Scientist: A lone tryptophan stands among the helical residues at this site on the actinomycete SMI1/KNR4 family protein SUKH-1. The target sequence is: MAFSERTRWMGASPIHGWAGLDAEQRVHSCLALIADGITASPDELLGLDERAIQQVEDDQPVRLAEAYRCFLAGAGNGAGRFLQGSDVFHPRIIGVRGIAQELLDEQGLSLADDDRVILMHQGYQFDFLRGEGADPEVWSCSEGEVPERRYARFTDWLRANAEEQTNAWARLAPLYGKV

The starting minibinder is: MELPSFDWDELRELLEEARRSGDRELREAEREYIRRAVAAGSFEEYYLVHAEAYRDLSERIRRLRR

The two are predicted to dock like this:
């Protein structure tokens, strides 16, 4: 999101060899980063089985991209603190495309026929995949605004969120809920 | 020092209720919290805006329901 651009603290957890990784390897590397024992423990990465992934796919207008499908298989049922407050995980991800379309209707806009919504945050901000391929581009839209392309690939979106949130939770978790 | 905690699902319900409220001040509060969240420059600021929204909207809605 916008908060990760100019003031982003550069974490100490770079993913080695990123440019040379294929989409599946990129997803697995992001999940390993997320499973840092603070943002999520390894056992909090809860994947979806094929039946549940099919339910997610049936709610979208076209087949899911392979990289996104890989994410769902690894963490589509939960990932600890990662992306808390967003509808990203089953079952809440089902139906969010309709909510996103309602927000765009207020602007006289529509999702394209191949747009697959992968995140809805608190009813006011959503992210979606557009285009063909295993690792398509990601677009973002906040309520009242026009959708904008933010990432060239789904895996870039996943990495940006994984890095931002793991770095933030490393600083914040010692303070969270303490009495 | 503590980081405020809150239930994200409850916040979503509060934001939805505020958005559709007949009360203008509550609708305006919801719009302002969203604007602040979108404008946040860090995850920490972003989180704190949501925590503030949770506390404030909870109180405002409770008052209207009495």
């Amino acid at each position: 999101m916008a908060f990760s651009e100019r003031t982003r603290w550069m974490g100490a957890s770079p993913i080695h060899g990123w440019a040379g990784l294929d989409a599946e390897q990129r997803v697995h590397s992001c999940l390993a980063l997320i499973a840092d024992g603070i943002t999520a423990s390894p056992d909090e990465l809860l994947g979806l089985d094929e039946r549940a992934i099919q339910q997610v796919e049936d709610d979208q207008p076209v087949r899911l991209a392979e990289a996104y499908r890989c994410f769902l298989a690894g963490a589509g049922n939960g990932a600890g603190r990662f992306l808390q407050g967003s509808d990203v995980f089953h079952p809440r991800i089902i139906g969010v495309r309709g909510i996103a379309q309602e927000l765009l209707d207020e602007q006289g806009l529509s999702l394209a026929d191949d747009d697959r919504v992968i995140l809805m945050h608190q009813g006011y901000q959503f992210d979606f995949l557009r285009g063909e391929g295993a690792d398509p581009e990601v677009w973002s839209c906040s309520e009242g605004e026009v959708p904008e392309r933010r990432y060239a690939r789904f895996t870039d979106w996943l990495r940006a969120n994984a890095e931002e949130q793991t770095n933030a939770w490393a600083r914040l978790a010692p303070l969270y809920g303490k009495v | 020092m503590e980081l405020p905690s809150f239930d994200w699902d409850e916040l979503r319900e509060l934001l939805e209720e505020a958005r559709r409220s007949g009360d203008r001040e509550l609708r305006e509060a919801e719009r302002e919290y969203i604007r602040r969240a979108v404008a946040a420059g860090s995850f920490e600021e972003y989180y704190l805006v949501h925590a503030e929204a949770y506390r404030d909207l909870s109180e405002r809605i409770r008052r209207l329901r009495r």

Colleague: That is target W169, which the binder's L3 and F43 lean against. The structures and binding effects we discuss may be believable, but all are computed, not measured.

Scientist: What does E2→R/R19→E do in the opening round?

Colleague: It is predicted to diminish binding sharply, leaving no trustworthy pose. E2 touched target K178 and V179, while R19 formed salt bridges with target E106 and E143. Both reversals could bring like charges together, so neither can be singled out.

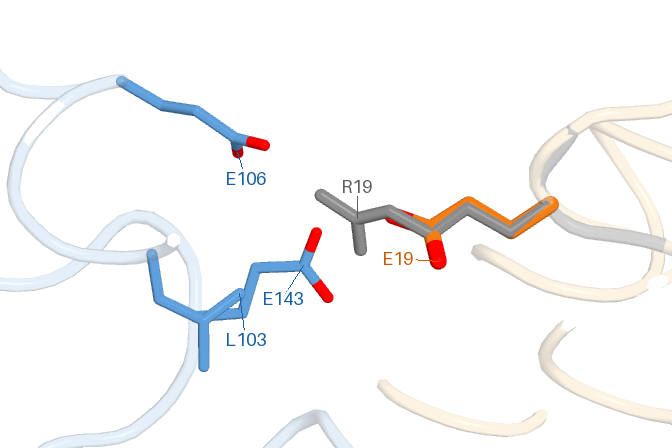
R19→E overlaid on the earlier pose, with the old side chain gray, the new one orange, and target L103, E106 and E143 blue. Dashes in these pictures mark polar contacts in a single prediction; some don't hold up in repeat predictions, and the text doesn't count them.

Scientist: And R12→W/Y47→M?

Colleague: Predicted binding is again greatly diminished, and the placement is uncertain. R12 paired with target D87, which tryptophan's neutral ring cannot replicate, and Y47 rested against target Y176. Either loss might matter.

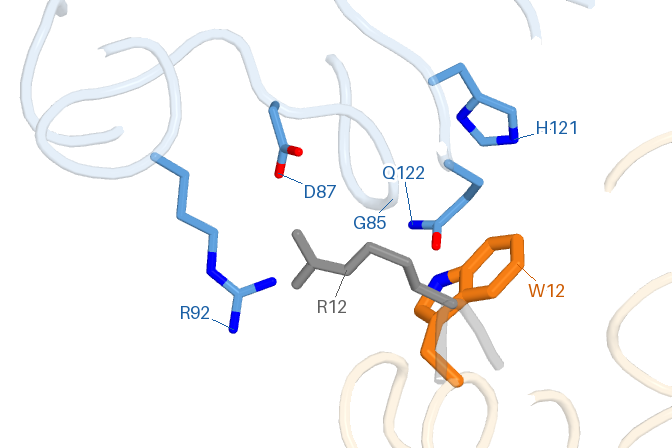
R12→W with target D87, R92 and Q122.

Scientist: What about E2→I?

Colleague: Binding is predicted to stay about level. Isoleucine still touches target K178 and V179 but lacks glutamate's hydrogen bond to the V179 backbone, suggesting that bond is dispensable.

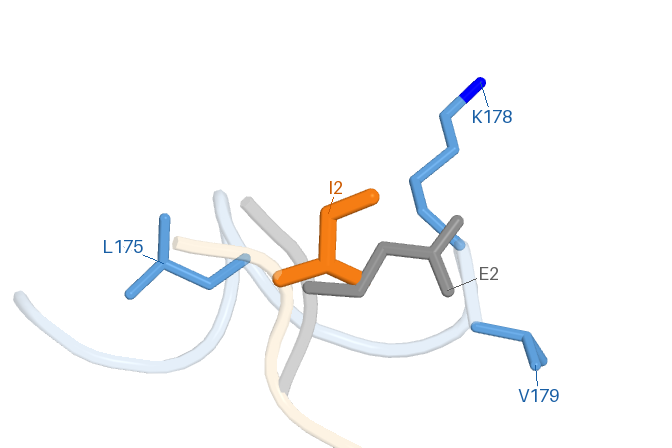
E2→I beside target K178 and V179.

Scientist: How does S5→M fare?

Colleague: It leaves predicted binding essentially unchanged. This loop position trades contact with target Y176 for G177, apparently an even exchange. The starting design remains the current lead.

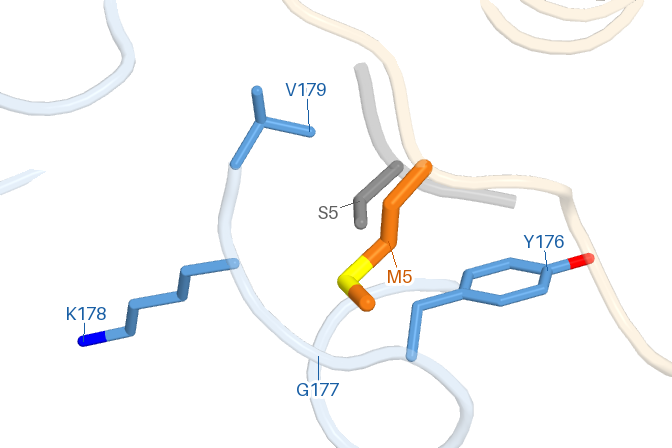
S5→M near target Y176 and G177.

Scientist: Next is L15→R/H50→N.

Colleague: The pair is predicted to diminish binding. R15 keeps leucine's contact with target Q122 and adds a hydrogen bond. On helix 3, however, H50 hydrogen-bonded to target H121 and Y124, which the shorter asparagine scarcely reaches. That is a plausible cause, though the edits are not separated.

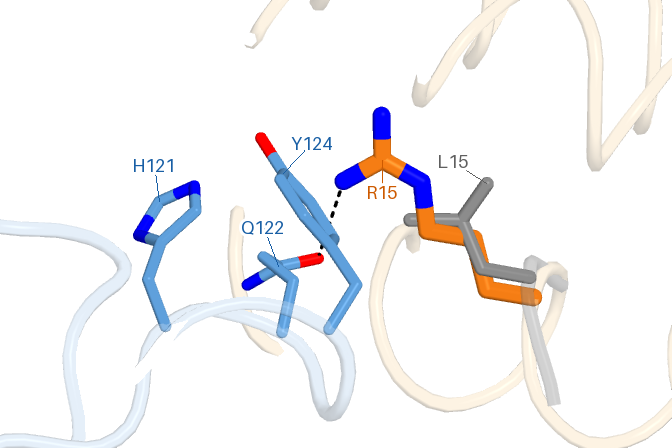
L15→R with target H121, Q122 and Y124.

Scientist: And R19→M/F43→L?

Colleague: A steep drop in binding is predicted, with no reliable pose. Methionine cannot form R19's salt bridges, and leucine may not fill the space F43 occupied among target F3, A168, W169 and L172.

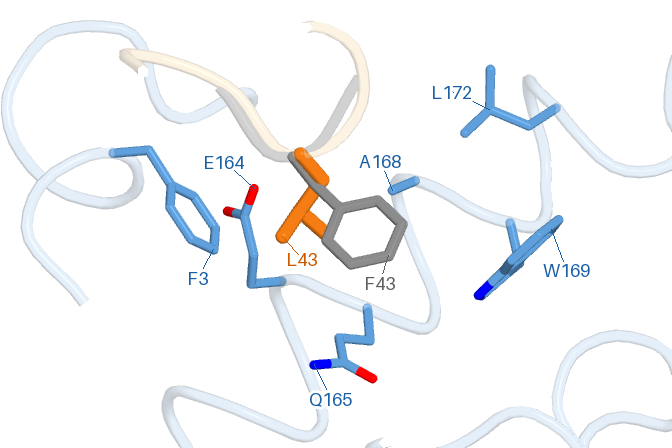
F43→L overlaid on the earlier pose, with target F3, A168, W169 and L172.

Scientist: What happens with L15→F?

Colleague: This edit is predicted to boost binding greatly, and it gives us a new current lead. Leucine on helix 1 touched target Q122, whereas phenylalanine also reaches Y124. The broad ring probably covers this surface better.

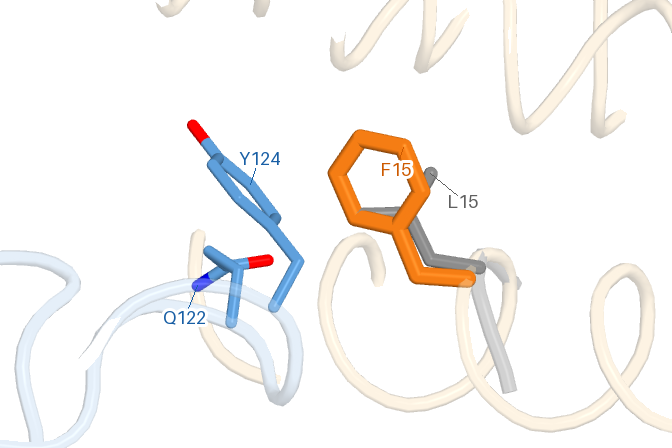
L15→F beside target Q122 and Y124.

Scientist: Then D9→E/Y46→H?

Colleague: Together they boost predicted binding, and both are carried forward. The longer E9 keeps the salt bridge with target R92 and also lies against it. H46 retains contact with target F3 and H121, but its hydrogen bond moves from H121 to Y124. Either edit could be responsible. Meanwhile F15 slips off Y124, so that contact may not fully explain the previous round.

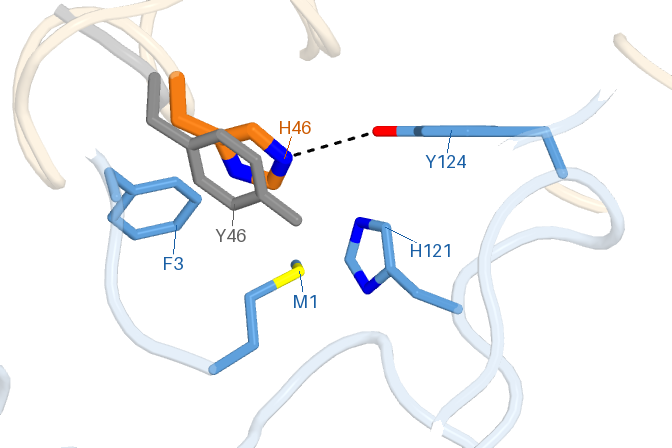
Y46→H with target F3, H121 and Y124.

Scientist: What does H50→I do?

Colleague: It is predicted to diminish binding severely. Isoleucine's side chain cannot hydrogen-bond to target H121 or Y124, and only grazes the latter. Taken with the asparagine variant, this suggests the position needs both polarity and reach.

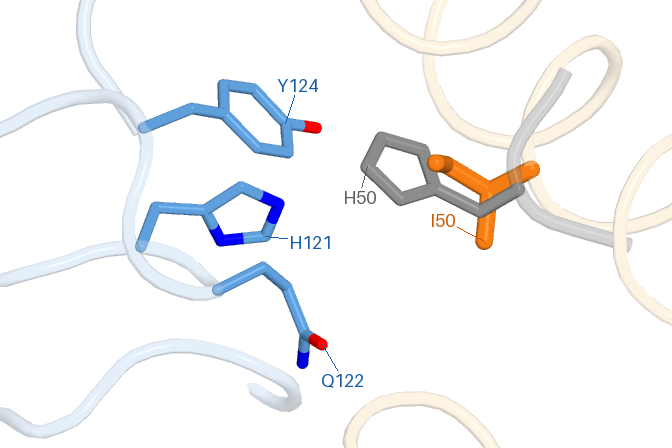
H50→I near target H121 and Y124.

Scientist: And V38→L/H46→F?

Colleague: Here predicted binding is diminished. L38 on helix 2 adds target Q125 to valine's contacts with Y124 and S142. F46 touches target M1, F3 and H121 but gives up the hydrogen bond to Y124, and the binder's L3 loses hold of target L175. Extra nonpolar bulk does not appear to compensate.

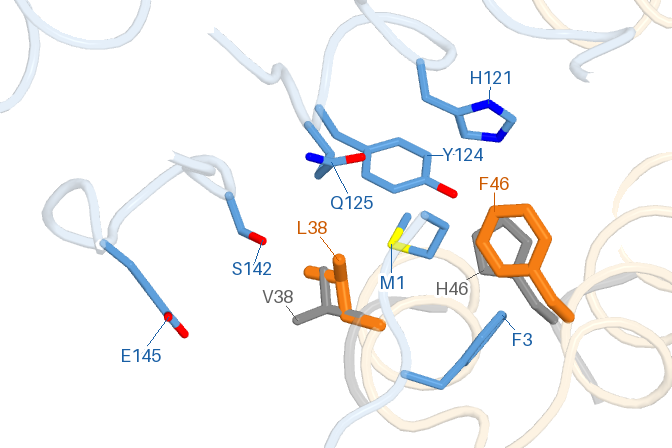
V38→L/H46→F with target M1, F3, H121, Y124, Q125 and S142.

Scientist: How about E2→G/E30→R?

Colleague: That combination is predicted to boost binding and becomes the current lead. Position 2 only brushes the target's tail, before and after. On helix 2, E30 sat near the like-charged target E143, and R30 forms a salt bridge with it. The binder's R19 also regains target E106. Charge matching is the likelier explanation, although glycine may contribute. H46 loses its bond to target Y124, so that bond seems optional.

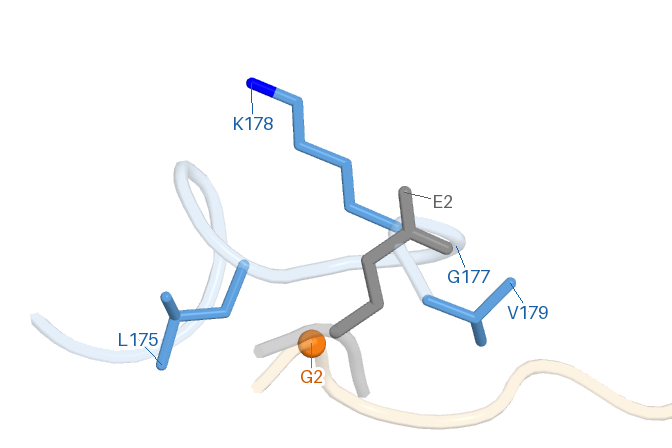
E2→G near target L175, K178 and V179.

Scientist: What comes of V38→I/E44→D?

Colleague: Little change in binding is predicted, so neither is kept. I38 stays on target Y124 and adds S142. D44, like glutamate, pairs with target R171 and touches L172. These conservative swaps largely preserve the chemistry.

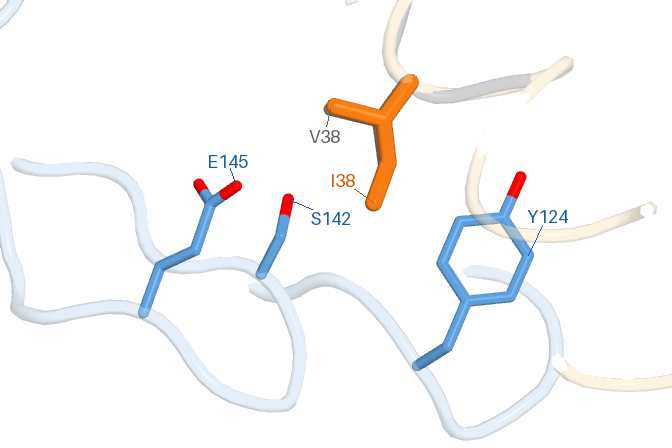
V38→I beside target Y124 and S142.

Scientist: And V38→L/H46→I?

Colleague: They are predicted to diminish binding. L38 touches target Y124 and S142, but I46 has no lasting contact where histidine met target M1 and H121. Both rounds that replace H46 also introduce L38, so the cause remains ambiguous.

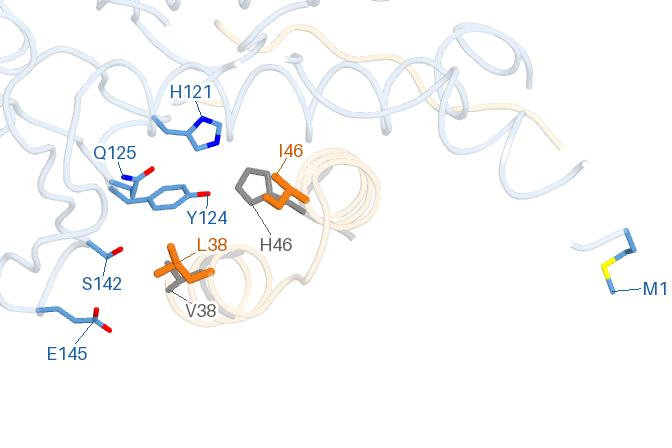
V38→L/H46→I with target M1, H121, Y124 and S142.

Scientist: What about W8→S/R19→Y?

Colleague: Diminished binding is the prediction. On helix 1, serine keeps the backbone hydrogen bond to target Q122 but loses tryptophan's broad contact with Q84, G85, H121 and Q122. Y19 offers a hydrogen bond to target E106 in place of arginine's salt bridges. Both losses could count.

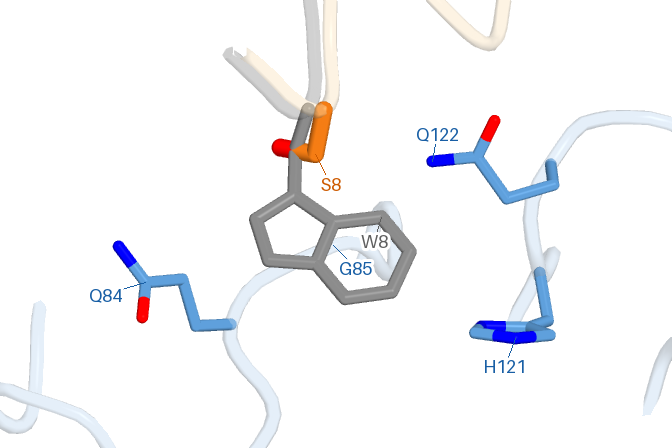
W8→S with target Q84, G85, H121 and Q122.

Scientist: And F43→D?

Colleague: This is predicted to diminish binding. Phenylalanine on helix 3 nestled among target E164, Q165, A168, W169 and L172, while aspartate touches only A168. A small acid probably suits this largely nonpolar patch poorly, especially beside E164.

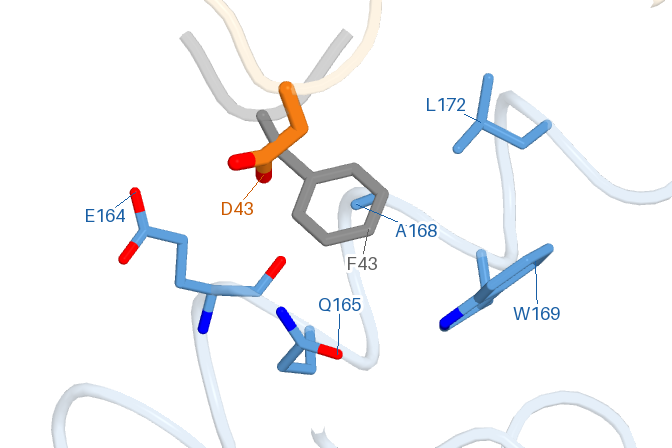
F43→D with target E164, A168, W169 and L172.

Scientist: What does R30→D do?

Colleague: It also diminishes predicted binding. The salt bridge to target E143 disappears, aspartate finds no stable partner, and the binder's R19 lets go of target E106. This single edit supports a preference for positive charge here.

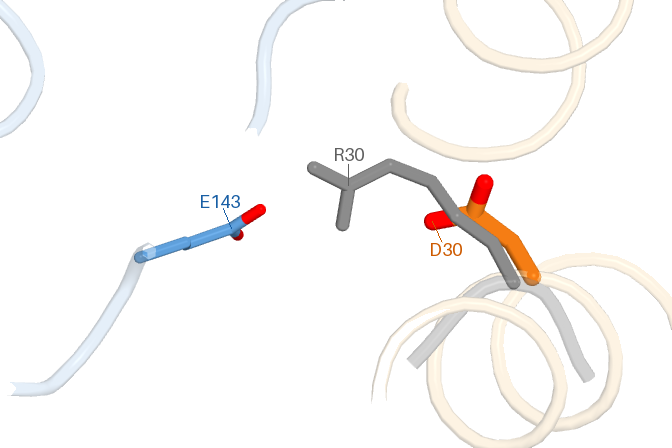
R30→D near target E143.

Scientist: Which design comes out best overall?

Colleague: The one carrying E2→G/D9→E/L15→F/E30→R/Y46→H. It is predicted to bind far better than the start, with a confidently modelled interface. Its sequence is: MGLPSFDWEELRELFEEARRSGDRELREARREYIRRAVAAGSFEEHYLVHAEAYRDLSERIRRLRR

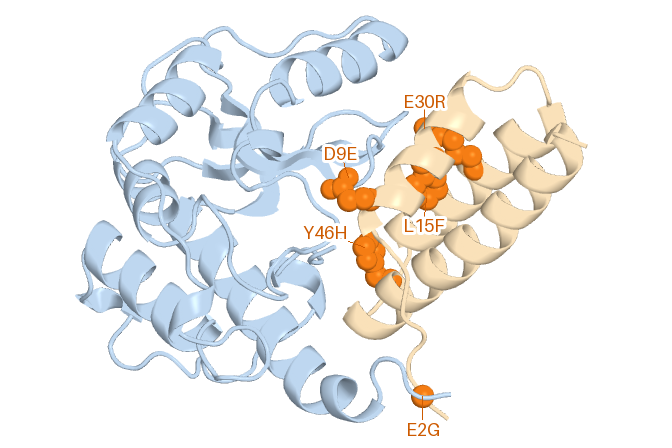
The final complex, with the target pale blue, the binder pale orange, and side chains that differ from the start as orange spheres.

Scientist: So what does this target want from a binder?

Colleague: The predictions favor an aromatic ring at binder position 15 against target Q122, another at 43 beside target W169, histidine at 50 bonding to target H121 and Y124, and arginine at 30 facing target E143. Single edits support each of these.

With less certainty, they favor keeping the binder's bulky W8 over target Q84 and G85, R12 at target D87, R19 at target E106 and E143, E9 at target R92, and H46 against target H121. Binder positions 2 and 5 look tolerant. The predictions argue against acids facing the target's glutamates, smaller replacements for W8 or F43, and a nonpolar side chain at position 50.